# Reviewing a minibinder for the arsenical resistance operon repressor

The target is the arsenical resistance operon repressor, a DNA-binding regulator of bacterial arsenic defenses.

Target sequence: MREPLNATSAIEMAARFKALADPVRLQLLSSVASHAGGEACVCDISARVEVSQPTISHHLKVLRDAGLLTSQRRASWVYYAVVPAALNALSTLLSVQADTAPTAGAPA

Starting 93-residue minibinder: SQERRRRIRTLRKAFRLLRRLRRMMREGKAKGLGSEETRAANAAKYRELKAAVRAARRNRSLDAAKQALVSLRWLRTAVKEANGIPADEDDDD

The predicted pose of the binder on its target:
């Protein structure tokens, strides 16, 4: 049994979903998450995404501002990393848990 | 075939850009432009991307060649920054 979201958590969670409501941002998040350690430089993240460099940078900033990514400049390169706690929170919210709900007479 | 011609053309662009990047990095180093940390990071990425271009050629993969070329263009941006060159001077595409 899980507690319902409070108002503060709902605001934060809604902002994260709004940041994910874009096909390019979903591709970029998925790309970062698929790299070893859940981090990569912008050049590796964007290799399969056919948009301009400023557009890539803008989308990554939107994801970072929503708390889904962190970034670190290493020399002339910017590396992005997924935030596991943020991704786990989204996954948990979307996951329908059947472990507390009796389903008497459920189909075979 | 058309995909083979696109692959060869993409690989030519990628190898040409690799040669240009090596020249730019050598010139910047000789002039002391950028920090040593920045130059080392760019050199490491250069070696990684060169290996990726060679693998794309060996595997005859248009997608891998395209991906490597995109990454090389990001390296070009980084090398121009290290050398103090405005990013909008790019004309080699």

The site combines helical residues (V42, C43, D44, S46, A47, Q53, I56, S57), strand residues (C41, W77) and loops (R48, E50, A75, S76). The binder meets it with its second and third helices. All structures and outcomes here are computed, not measured.

Every swap is in the binder, and each mutant is compared with the current lead, initially the starting design.

## N42F + S71D

This mutant is expected to reduce affinity sharply. In the current lead, N42 hydrogen-bonds to target S76 and W77, and S71 to the backbone of target C43. Phenylalanine cannot make such bonds, and aspartate adds charge, but no reliable pose emerges to confirm either explanation.

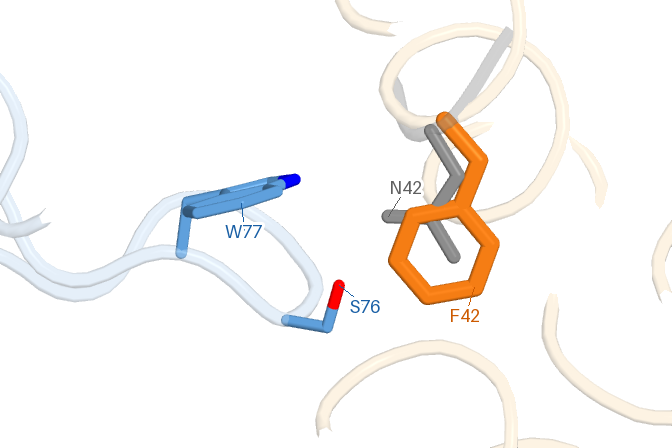
N42F overlaid on the earlier pose near target S76 and W77, with the old side chain gray, the new one orange and target residues blue. Throughout, dashed lines are the polar contacts of just the one model drawn; a bond that most other predictions lack is treated as absent in the text.

## E37M + W74H

The pair underperforms badly in silico and cannot be placed with confidence. E37 only rests against target A75, whereas W74 packs against target V42, C43, Q53, I56 and W77 and hydrogen-bonds to S46. The smaller histidine probably cannot fill that space, though the swaps are not separated.

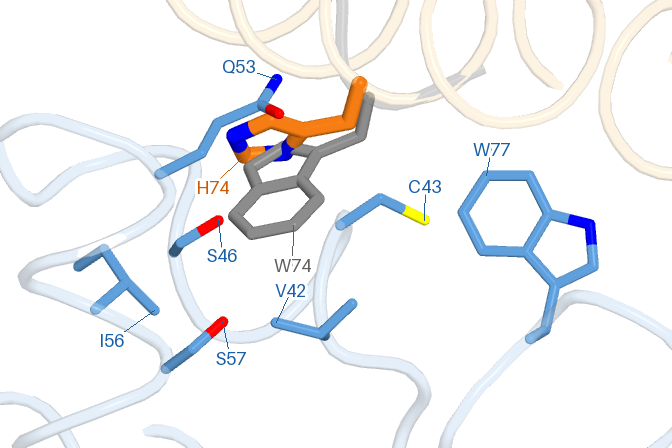
W74H overlaid on the earlier pose among target V42, C43, S46, Q53, I56 and W77.

## E37S + R73E

Affinity is expected to fall. Serine 37 largely loses glutamate's contact with target A75. Position 73 keeps its backbone hydrogen bond to target Q53, so the lost packing or the reversed charge may be responsible.

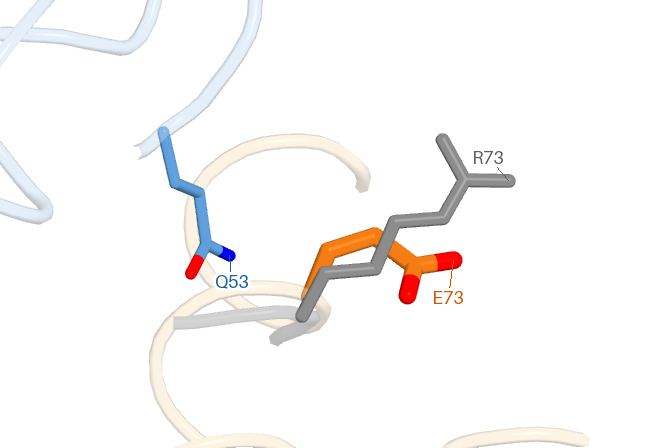
R73E beside target Q53.

## E37A + S71D

Here the expected loss of affinity is large, and the pose is uncertain. Alanine shortens the side chain that met target A75. S71D, now shared by two poor mutants, trades a hydrogen-bond donor for an acid near target D44, suggesting repulsion.

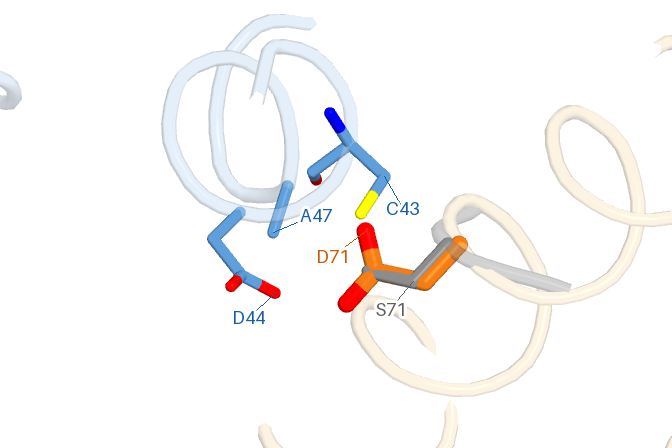
S71D overlaid on the earlier pose near target C43, D44 and A47.

## R73V + A78F

This combination underperforms in silico. Valine 73 preserves the backbone bond to target Q53, and phenylalanine 78 reaches target V42 as well as W77. Binder V70 gains contact with target S46, but binder N42 loses its bond to target S76. The added bulk may shift the fit.

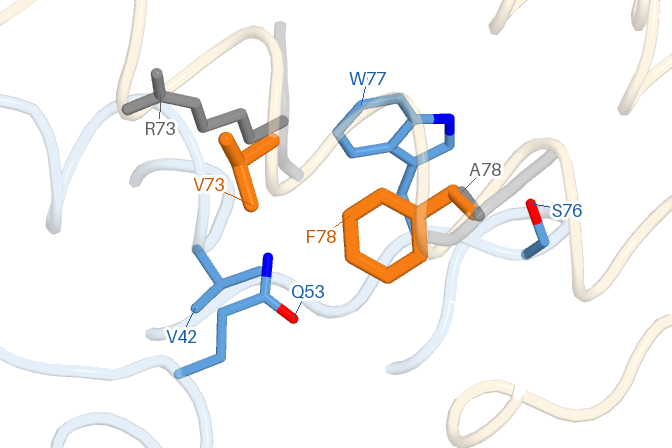
A78F and R73V with target V42, Q53, S76 and W77.

## A41K + A78L

A steep drop in affinity is expected. In the current lead, A41 grazes target A75 and W77, while A78 packs against that same tryptophan. Longer side chains could crowd it, although the mutant gives no dependable pose.

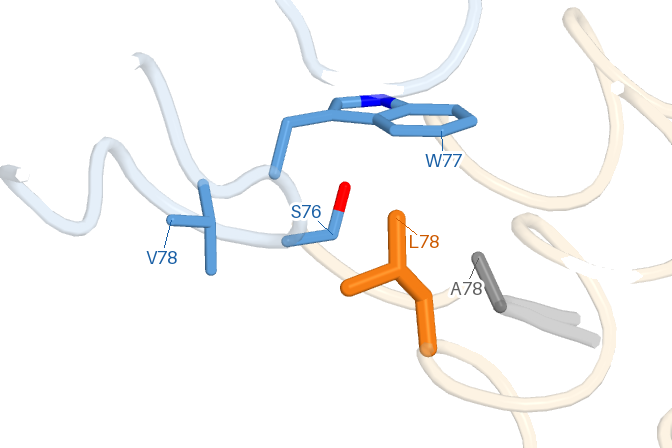
A78L near target S76, W77 and V78.

## T38D + Q67A

These swaps are expected to enhance affinity greatly. T38 only brushed target A75 and S76, but aspartate packs against S76 and hydrogen-bonds to its backbone. Alanine 67 retains glutamine's contacts with target A47 and R48. The new bond is a plausible cause, though neither swap is tested alone. Both enter the current lead.

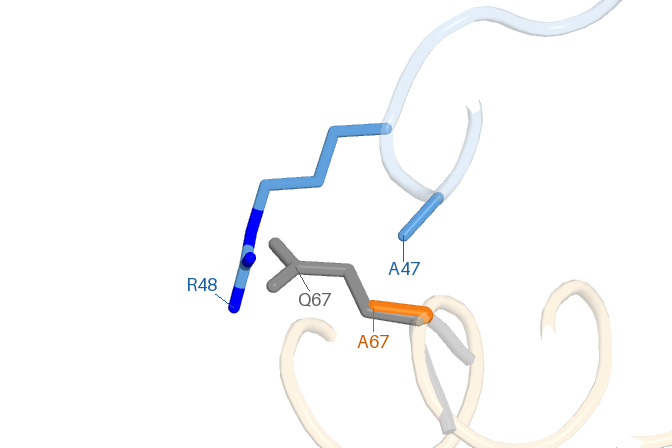
Q67A against target A47 and R48.

## S71V + A82L

The mutant outperforms the current lead in silico and replaces it. Valine 71 exchanges serine's bond to the target C43 backbone for packing on C43 and A47. Leucine 82 just reaches target S76, while binder D38 loses its packing and binder N42 its bond there. Nonpolar contact may outweigh those losses.

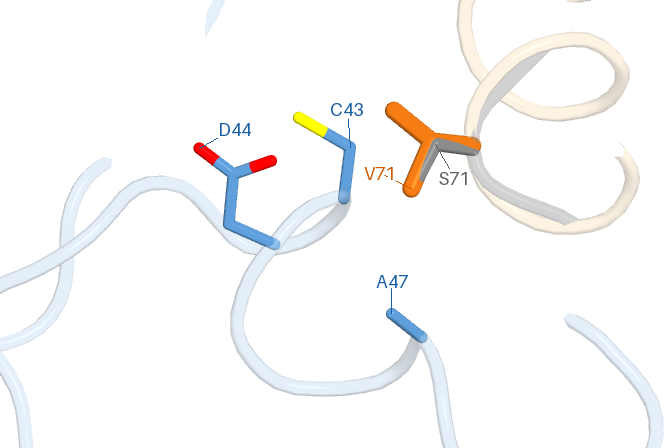
S71V near target C43, D44 and A47.

## V71S + A78K

In silico, this pair underperforms by a wide margin. Serine 71 gives up valine's packing and regains the bond to target C43. Lysine 78 still packs on target W77 and adds a bond to the S76 backbone, and binder D38 and N42 recover their S76 contacts. Lost nonpolar packing, or the cost of burying lysine, may outweigh these polar gains.

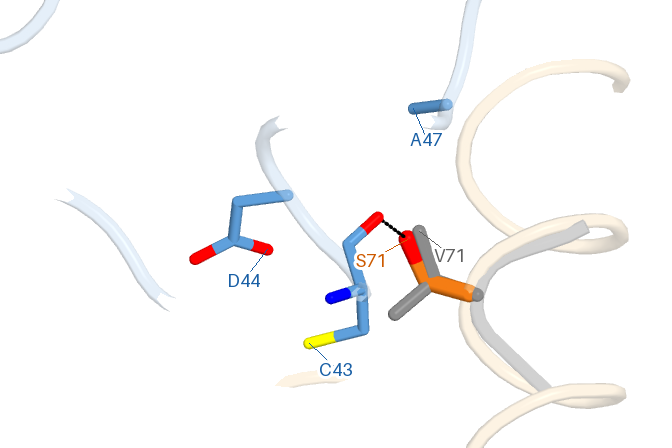
V71S near target C43, D44 and A47.

## K45Q + E48V

Affinity is expected to drop substantially. Glutamine 45 stays against target W77 but loses lysine's salt bridge to D44 and its packing on C43. Binder V71 also leaves target A47. Valine 48 removes an acid from beside target D44, but any relief from repulsion seems insufficient.

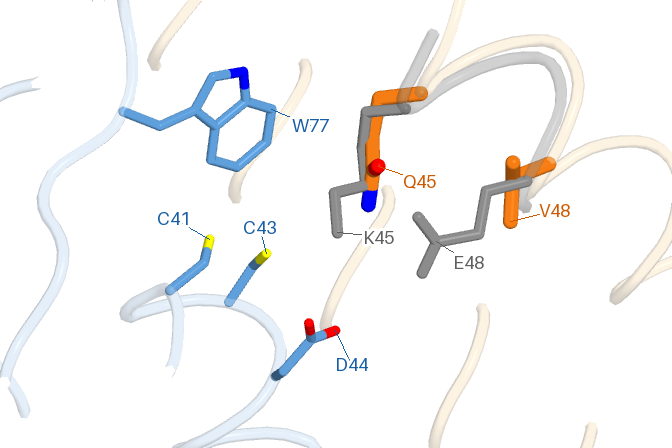
K45Q and E48V with target C41, C43, D44 and W77.

## K45Y + A67Y + L75M

The triple mutant heavily underperforms in silico, with no trustworthy pose. Tyrosine 45 cannot form the salt bridge to target D44, tyrosine 67 adds bulk by target A47 and R48, and methionine replaces a leucine that packed on target W77. Any of these could contribute.

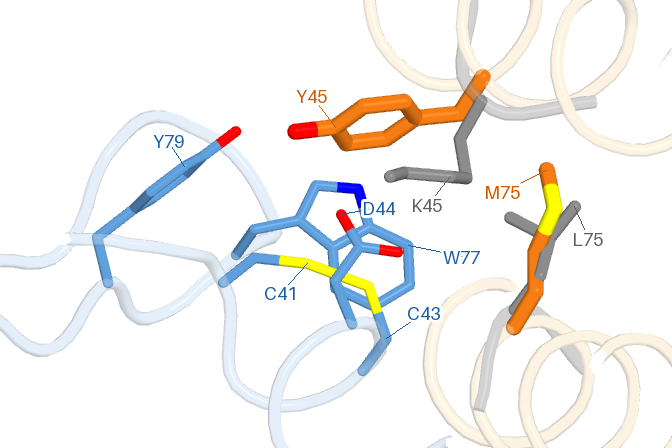
K45Y and L75M overlaid on the earlier pose near target C43, D44, W77 and Y79.

## E37D + N42G

This mutant is expected to reduce affinity markedly. The shorter aspartate no longer reaches target A75, and glycine loses asparagine's bond to target W77. Binder K45 also lifts off target C43, and binder W74 off target W77. Glycine may loosen the helix, spreading the effect.

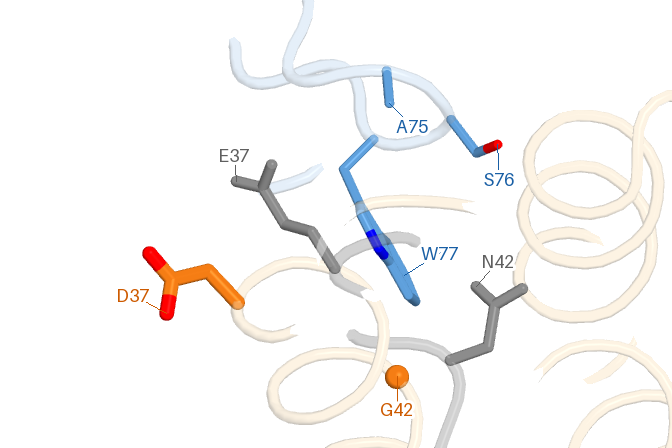
N42G and E37D with target A75, S76 and W77.

## K45M + T77V

Much weaker affinity is expected, and the binder has no clear placement. Both swaps roughly preserve size while removing a polar group: the amine of K45 that pairs with target D44, and the hydroxyl of T77 that can bond to target Q53. Shape alone appears insufficient for at least one of them.

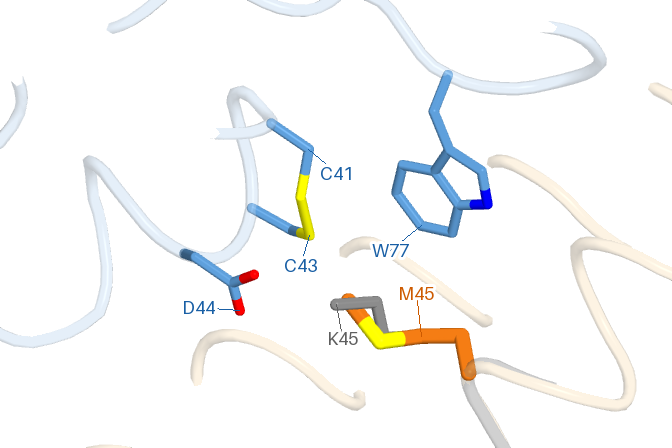
K45M overlaid on the earlier pose near target C41, C43, D44 and W77.

## A67Q + V71R

The pair performs about level with the current lead in silico and is not kept. Glutamine 67 touches target A47 and R48, as alanine did. Arginine 71 keeps contact with target A47 and trades packing on C43 for a salt bridge to D44. The swaps may be neutral or may cancel.

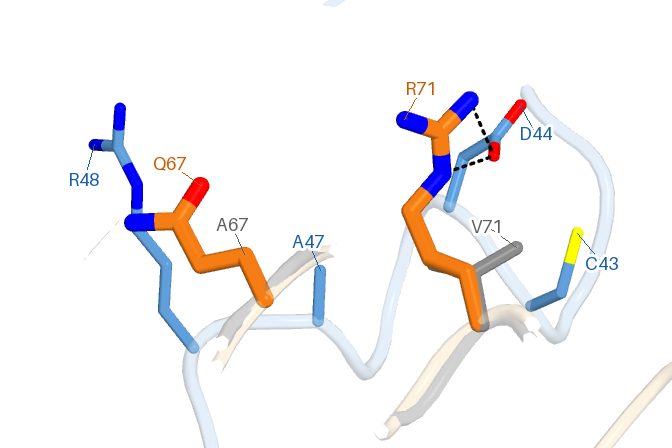
V71R and A67Q with target C43, D44, A47 and R48.

## A14V + V70T + V71R

These three are expected to enhance affinity, and all join the current lead. Arginine 71 again bridges to target D44, this time with alanine at 67. Threonine 70 packs on target A47 as valine did, and position 14 has no stable target contact before or after. The salt bridge may help, but its contribution is not isolated.

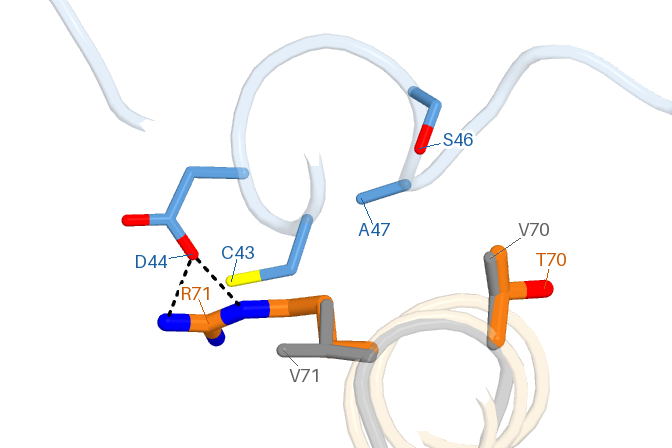
V71R and V70T with target C43, D44, S46 and A47.

## E48Q + A78F

The mutant underperforms the current lead in silico. Glutamine 48 removes the like charge near target D44, phenylalanine 78 again reaches target V42, and binder R71 gains packing on target C43. However, binder W74 loses contact with target W77, and binder D63 loses its salt bridge to target R48. The larger ring may displace its neighbors.

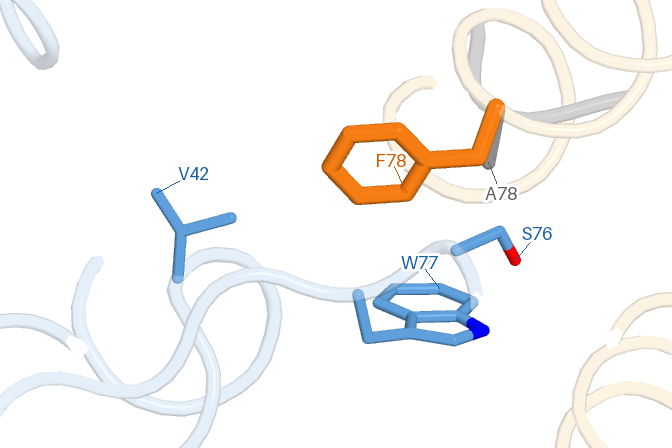
A78F near target V42, S76 and W77.

## The final design

The best design carries A14V + T38D + Q67A + V70T + S71R + A82L. It far outperforms the starting design in silico, with a confidently predicted interface.

Final sequence: SQERRRRIRTLRKVFRLLRRLRRMMREGKAKGLGSEEDRAANAAKYRELKAAVRAARRNRSLDAAKAALTRLRWLRTAVKELNGIPADEDDDD

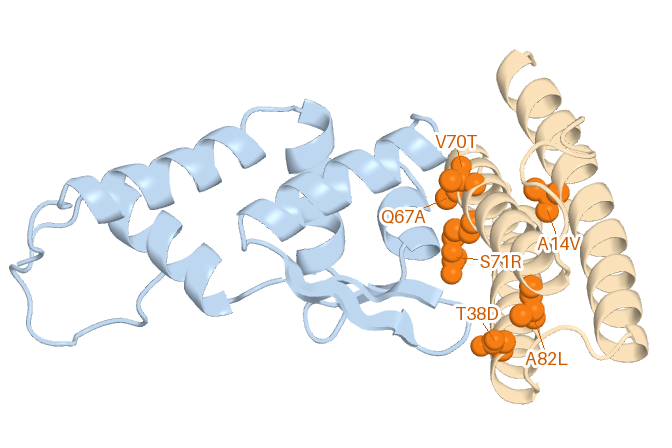
The final complex, with the target pale blue, the binder pale orange and side chains that differ from the start as orange spheres.

## What the target wants

Because swaps always come in groups, preferences at single positions are inferences. The predictions favor a large aromatic at binder position 74, spanning target V42, C43, Q53, I56 and W77. Binder L75 and a small A78 complete the packing around target W77.

Positive charge appears to suit target D44, which pairs with binder K45 and R71, although valine also serves at 71. Binder A67 and T70 cover target A47, while binder D63 and K66 form salt bridges to target R48 and E50.

The hydrogen bonds worth preserving run from binder D38 to the target S76 backbone, from binder N42 to target W77, and from binder T77 and the R73 backbone to target Q53.

The predictions argue against replacing binder W74, N42 or E37, removing the charge at 45, placing an acid at 71, or enlarging A78. Every mutant containing one of those changes underperforms in silico, even when it adds contacts.